Researcher: The target is the flagellar biosynthesis regulator FlaF from Hyphomicrobiales: MYKLSYAEIMEGDLREARAREQIAIDHGIELMKRAEAEGGSSPQMSEALQYVQRLWVFFIENLTDPDNELAAPVKGDLISIGLWAIAEADRILADPSTGFAALIDVNKAIRDGLA

The starting design is a 94-residue minibinder: SSEIEEEVEEVIDEGFEEVRRGADAHEVFAEVASEVLEKIKDLSADELEEVVEMLRERIEEFEPIAEREGISEFVDALKILYSLLRVLLVKKRQ

In silico complex, binder last:
Amino acid sequence: MYKLSYAEIMEGDLREARAREQIAIDHGIELMKRAEAEGGSSPQMSEALQYVQRLWVFFIENLTDPDNELAAPVKGDLISIGLWAIAEADRILADPSTGFAALIDVNKAIRDGLA
Amino acid sequence: SSEIEEEVEEVIDEGFEEVRRGADAHEVFAEVASEVLEKIKDLSADELEEVVEMLRERIEEFEPIAEREGISEFVDALKILYSLLRVLLVKKRQ
Repeated sequence: MYKLSYAEIMEGDLREARAREQIAIDHGIELMKRAEAEGGSSPQMSEALQYVQRLWVFFIENLTDPDNELAAPVKGDLISIGLWAIAEADRILADPSTGFAALIDVNKAIRDGLA
Repeated sequence: SSEIEEEVEEVIDEGFEEVRRGADAHEVFAEVASEVLEKIKDLSADELEEVVEMLRERIEEFEPIAEREGISEFVDALKILYSLLRVLLVKKRQ
């Protein structure tokens, strides 16, 4: 989530930030679906999972920024989800039989909620 | 409680019992999360709030059992689902 203090000057900046978040999440979902279709072992799996980890690190950094004006309960819930997503990606990297289903579904729910 | 709330409760309860019987917590959570997210997709904010409250109550009931039986991992995952549904509820009410 981009800092809302900058968006207070320009209403369009908030809409653009949400669109960028949706695009980034969609890319992660696409990468995971492609890796899943290959049976869960390949450079595509590593690429997808590392992307998802980097994505949620970025979101958490924005959520912890003092200028982020989301309500504190919402921030806490999103941080918890993000930390889980990072950990789940590690589990899949360590044991591909874990599968992508939970990670995909959670990211899809967040992406759909942004719309 | 709505029909969807009862269906979700059943999915969650059956998932917990599967893990108690030795099923893999990660696999069961993936199935539970998928089914719950599908069932709540078209709920109103009020209906989703009922599901959120039910899930909180089930987690509170399950947590001491899961700790004693060494399956806290599944309840920790349910707490993530709870957090996700709360985020979705906030967005639905905006």

How does it sit on FlaF?

Modeller: It uses two helices. On binder helix 4, I80, L84, V87, L88 and V90 cover a largely nonpolar surface that includes target V74, L78, I81, W84 and A109, while S83 and R86 meet target D77. Helix 2 lies against target W84, R91, A102, D105 and A109. All structures and binding effects here are computed rather than measured, and may be mistaken. Each mutation is made on the template, meaning the best design so far.

Researcher: What does S34E do on helix 2?

Modeller: Predicted binding is much weaker. The serine hydrogen-bonds to target D105, and the mutant has no reliable pose. Placing one negative charge beside another is a likely cause.

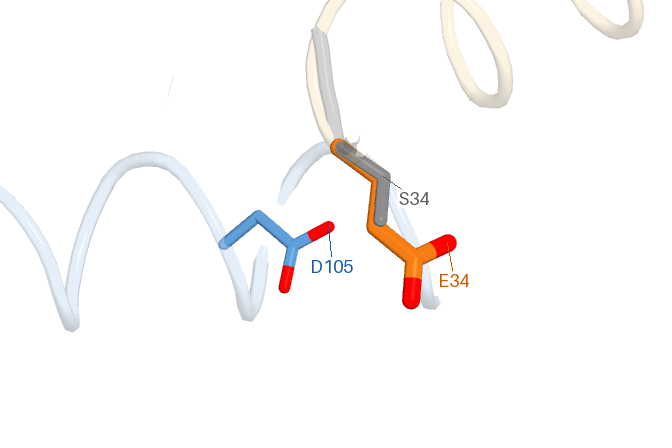
S34E overlaid on the template's pose near target D105, with the old side chain gray, the new one orange and target residues blue. Here and below, any dashes link polar atoms that lie close in one sampled model; the text goes by what most predictions agree on, which may be fewer bonds.

Researcher: And V87A, on helix 4?

Modeller: The calculation disfavors it. Valine rests against target L78. The mutant's placement is uncertain, but alanine is probably too short to keep that nonpolar contact.

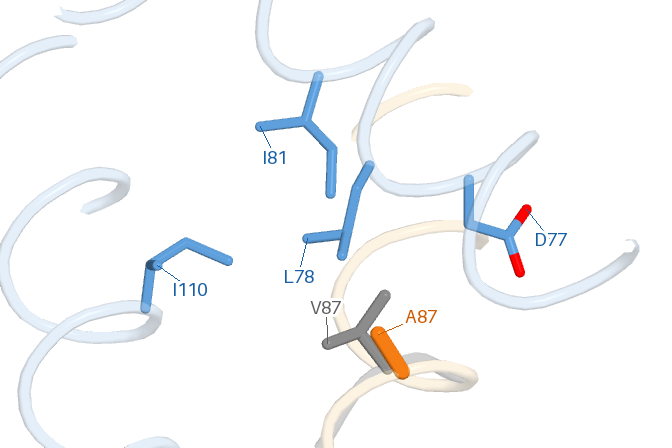
V87A overlaid on the template's pose, with target D77, L78, I81 and I110.

Researcher: What about V90I, farther along that helix?

Modeller: Predicted binding is weaker. Valine touches target V74, and isoleucine offers similar chemistry with one more carbon. Without a dependable pose for the mutant, the contacts do not explain the loss.

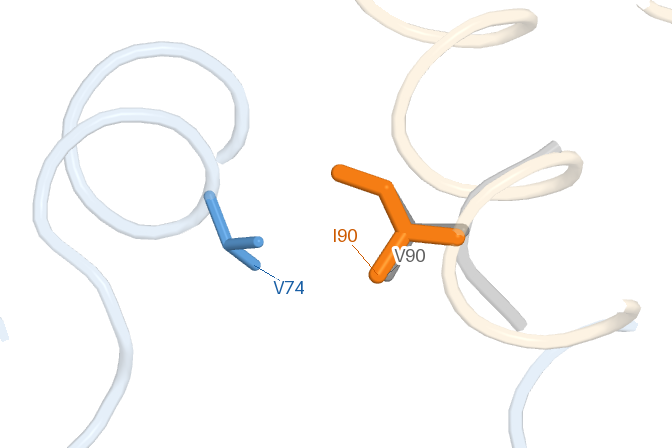
V90I beside target V74.

Researcher: How does I80Q fare on helix 4?

Modeller: It is strongly disfavored. Isoleucine nestles against target S80, I81 and W84. The new contacts are uncertain, but a polar amide presumably suits this greasy patch poorly.

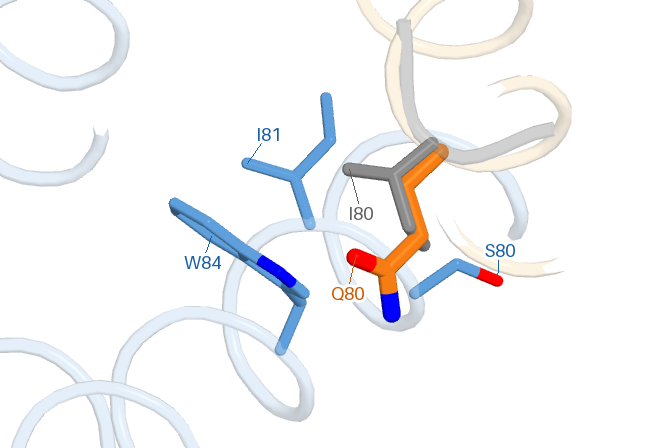
I80Q overlaid on the template's pose, with target S80, I81 and W84.

Researcher: And L84N, one turn on?

Modeller: Predicted binding is far weaker. Leucine sits among target I81, V106, A109 and I110, all nonpolar. No clear pose emerges for asparagine, which would likely give up hydrogen bonds to water there without finding replacements.

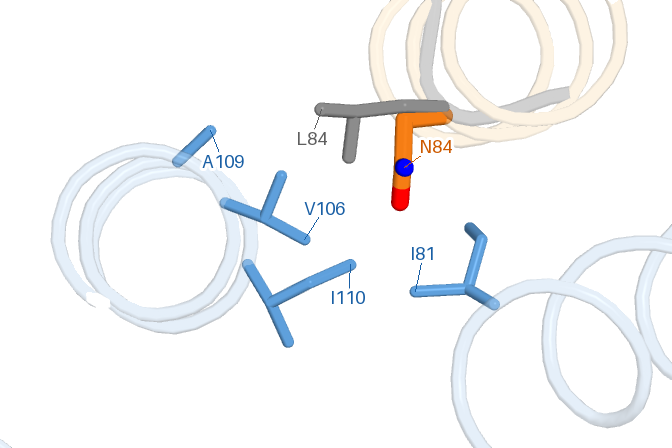
L84N overlaid on the template's pose, with target I81, V106, A109 and I110.

Researcher: What happens with L37S on helix 2?

Modeller: The design is disfavored. Leucine lies across target D105 and A109. The mutant cannot be placed with confidence, but a small polar serine would probably leave that surface uncovered.

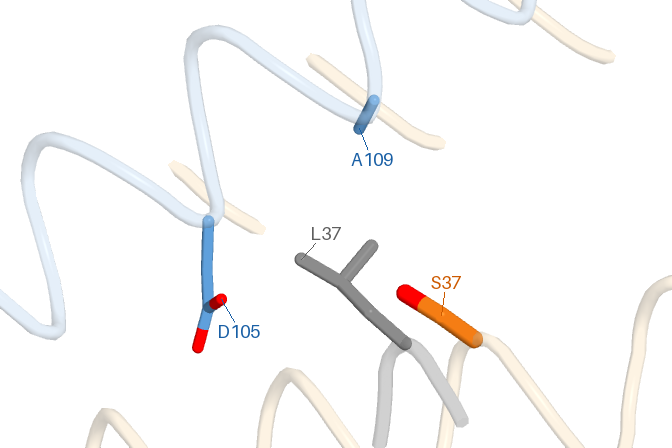
L37S near target D105 and A109.

Researcher: What about S83N on helix 4?

Modeller: Predicted binding is about the same, so the template stays. Asparagine keeps serine's packing against target D77 and I81 but loses the hydrogen bond to D77, which suggests that this bond is dispensable.

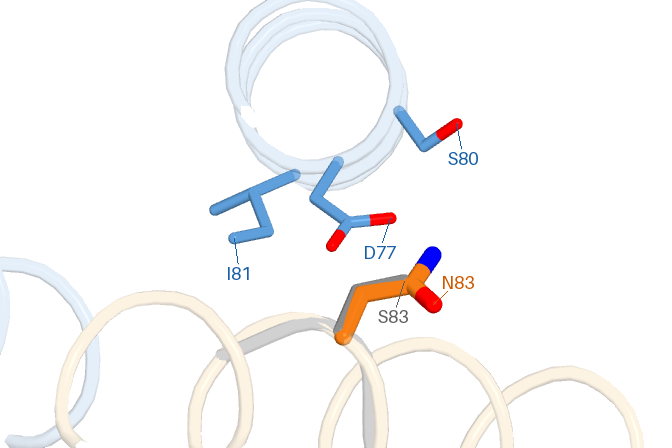
S83N with target D77, S80 and I81.

Researcher: Back at binder position 87, what does V87H do?

Modeller: The calculation strongly disfavors it. Valine's contact with target L78 gives way to an unresolved pose. Histidine is bulkier and more polar, so together with V87A this points to a site for a medium-sized nonpolar side chain.

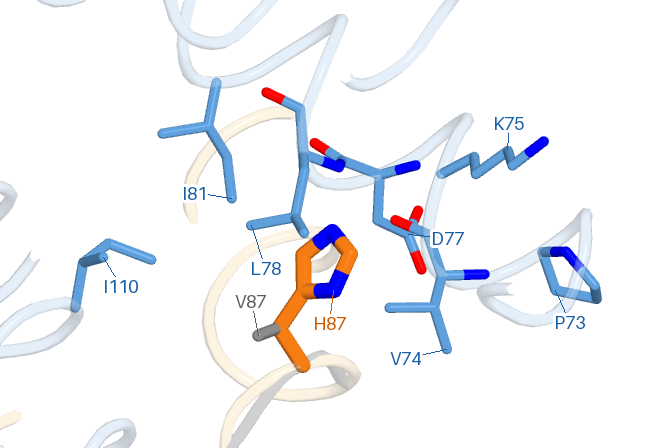
V87H overlaid on the template's pose, with target residues including V74, D77, L78 and I81.

Researcher: And its neighbor, with R86Q?

Modeller: Predicted binding is weaker. Arginine forms a salt bridge with target D77. The mutant's geometry is uncertain, but neutral glutamine cannot make that charge pair, which may account for the loss.

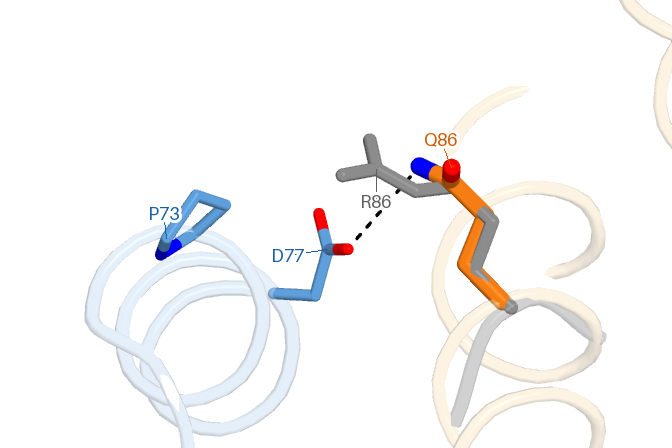
R86Q near target P73 and D77.

Researcher: How about A30V on helix 2?

Modeller: It is disfavored by the calculation. Alanine sits against target A102, and two such small residues let helices approach closely. Branched valine may crowd them, though there is no trustworthy pose to confirm it.

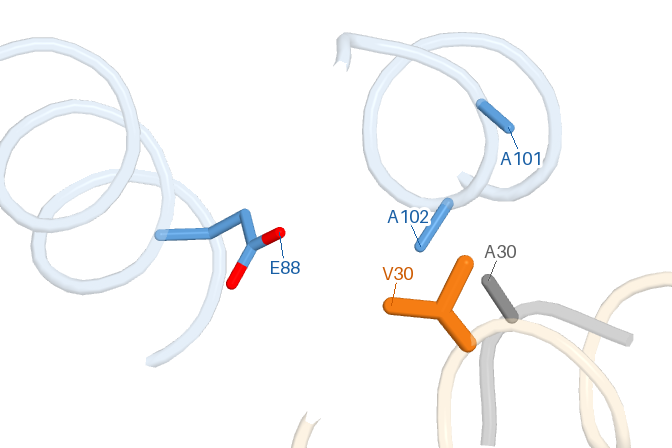
A30V with target E88, A101 and A102.

Researcher: What does S83R do on helix 4?

Modeller: Predicted binding is much stronger, and this design becomes the template. Arginine replaces serine's hydrogen bond to target D77 with a salt bridge, keeps the packing on D77 and I81, and also reaches target S80. Since asparagine changes little here, positive charge and a longer side chain plausibly supply the gain.

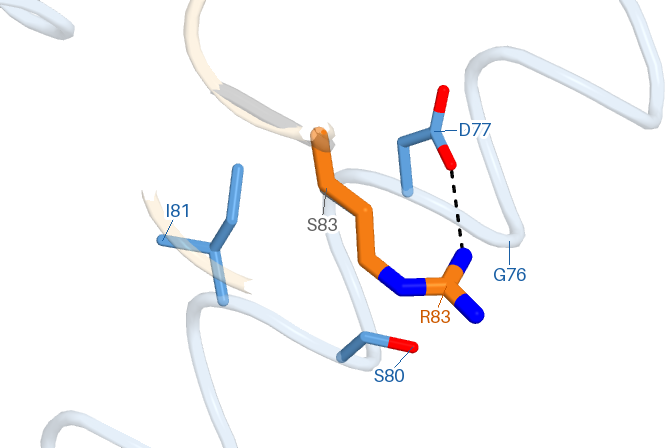
S83R with target G76, D77, S80 and I81.

Researcher: With S83R in place, what about K91A near the end of helix 4?

Modeller: The calculation favors it, so the template now carries S83R+K91A. Lysine rests on target G113 but brings its positive charge close to target R18. Alanine only grazes G113, so relief of the repulsion seems to outweigh the lost packing. On helix 2, binder E27 also gains a contact with target T98.

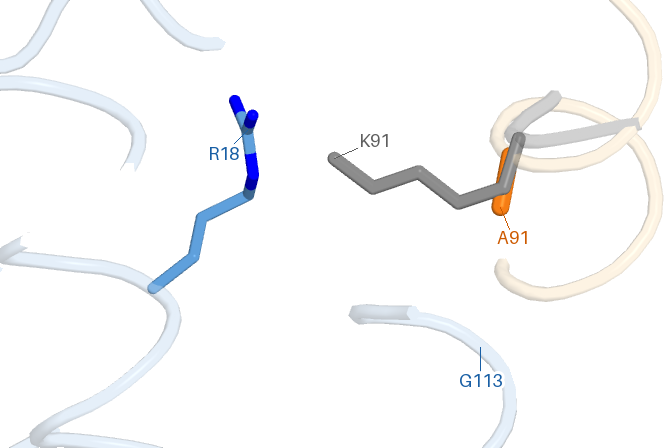
K91A near target R18 and G113.

Researcher: How does R86S fare on this template?

Modeller: It weakens predicted binding. The salt bridge to target D77 disappears, and serine hardly reaches that residue. Binder V87 picks up a contact with D77, while binder E27 loses target T98. As with R86Q, the charge appears to matter, even with binder R83 present.

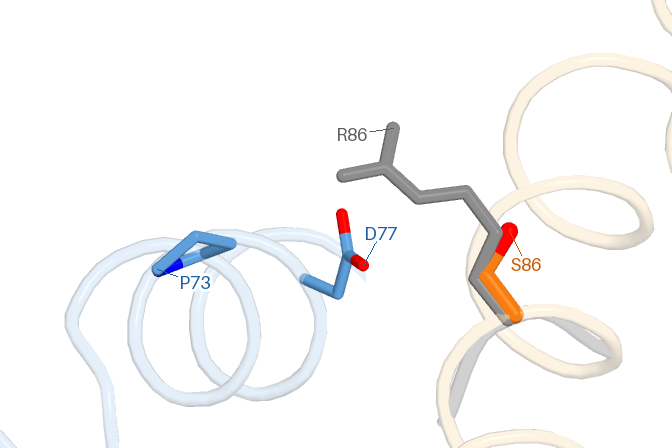
R86S near target P73 and D77.

Researcher: And L37M on helix 2?

Modeller: That design is strongly disfavored. Leucine covers target D105 and A109, whereas methionine merely brushes A109, and binder E27 loses target T98. Both side chains are nonpolar, so leucine's branched shape may matter. The contacts do not explain why the loss is so large.

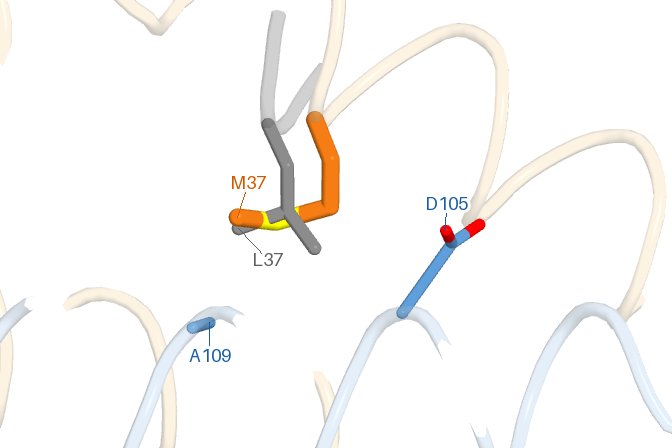
L37M near target D105 and A109.

Researcher: What about R86Y?

Modeller: Predicted binding is far weaker. Tyrosine gives up the salt bridge and makes only glancing contact with target P73 and D77. Binder E27 again parts from target T98. An aromatic ring seems no substitute for the positive charge.

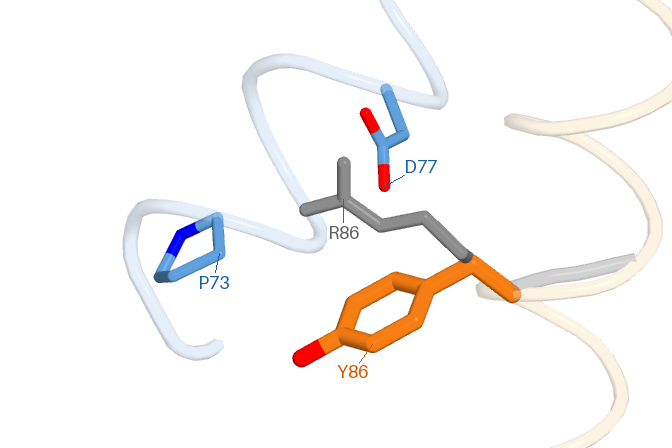
R86Y near target P73 and D77.

Researcher: What does L88F do on helix 4?

Modeller: The calculation disfavors it heavily. Leucine sits on target A109, while phenylalanine lies on target G113 instead, and binder E27's contact with target T98 is lost. The larger ring may not fit where leucine does.

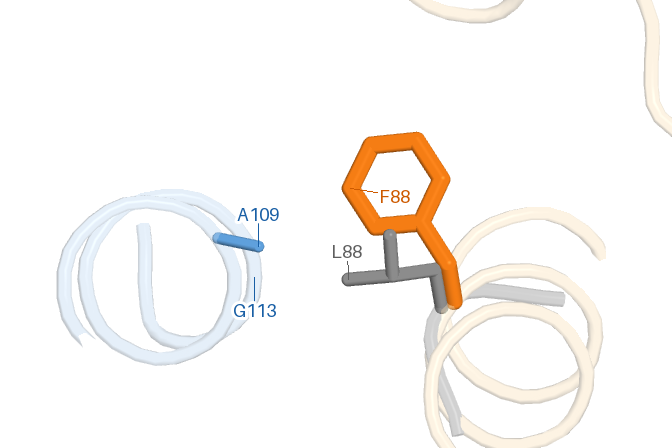
L88F with target A109 and G113.

Researcher: And S34R on helix 2?

Modeller: Predicted binding is essentially unchanged, and the template keeps its serine. In this template serine scarcely touches target D105, whereas arginine forms a salt bridge with it. The cost of ordering and desolvating arginine may cancel the benefit. Its tolerance also suggests that S34E suffers from charge rather than size.

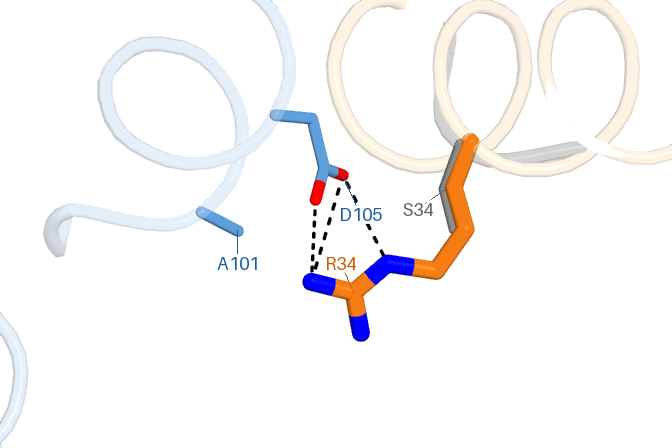
S34R near target A101 and D105.

Researcher: Which design is best overall?

Modeller: It is S83R+K91A, with a confidently modelled interface and much stronger predicted binding than the start: SSEIEEEVEEVIDEGFEEVRRGADAHEVFAEVASEVLEKIKDLSADELEEVVEMLRERIEEFEPIAEREGISEFVDALKILYRLLRVLLVAKRQ

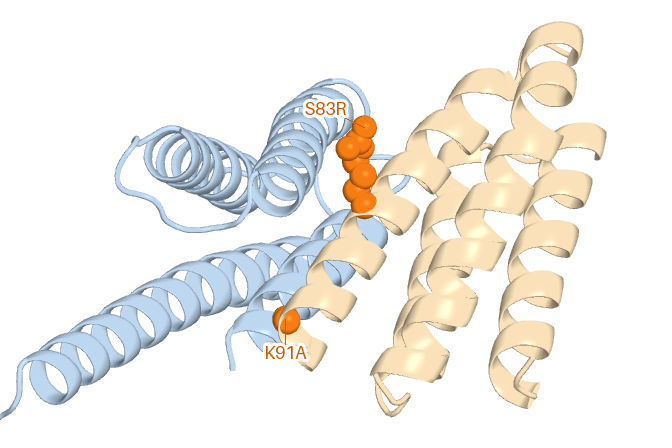
The whole final complex, with the target pale blue, the binder pale orange and the S83R+K91A side chains as orange spheres.

Researcher: So what does FlaF want from a binder?

Modeller: The predictions favor a closely fitted nonpolar face on helix 4: binder I80 against target I81 and W84, L84 among target I81, V106, A109 and I110, V87 on target L78, L88 on target A109, and V90 on target V74. On helix 2, they favor a small A30 against target A102 and L37 across target D105 and A109. The polar, smaller and bulkier replacements tried across these positions are all disfavored, as are even the conservative V90I and L37M.

Around that core, the predictions favor arginines at binder positions 83 and 86, both paired with target D77, and a small neutral residue at 91. Binder position 34 accepts serine or arginine, so an added salt bridge is not always a gain. Like charges appear best avoided, whether glutamate at 34 beside target D105 or lysine at 91 beside target R18.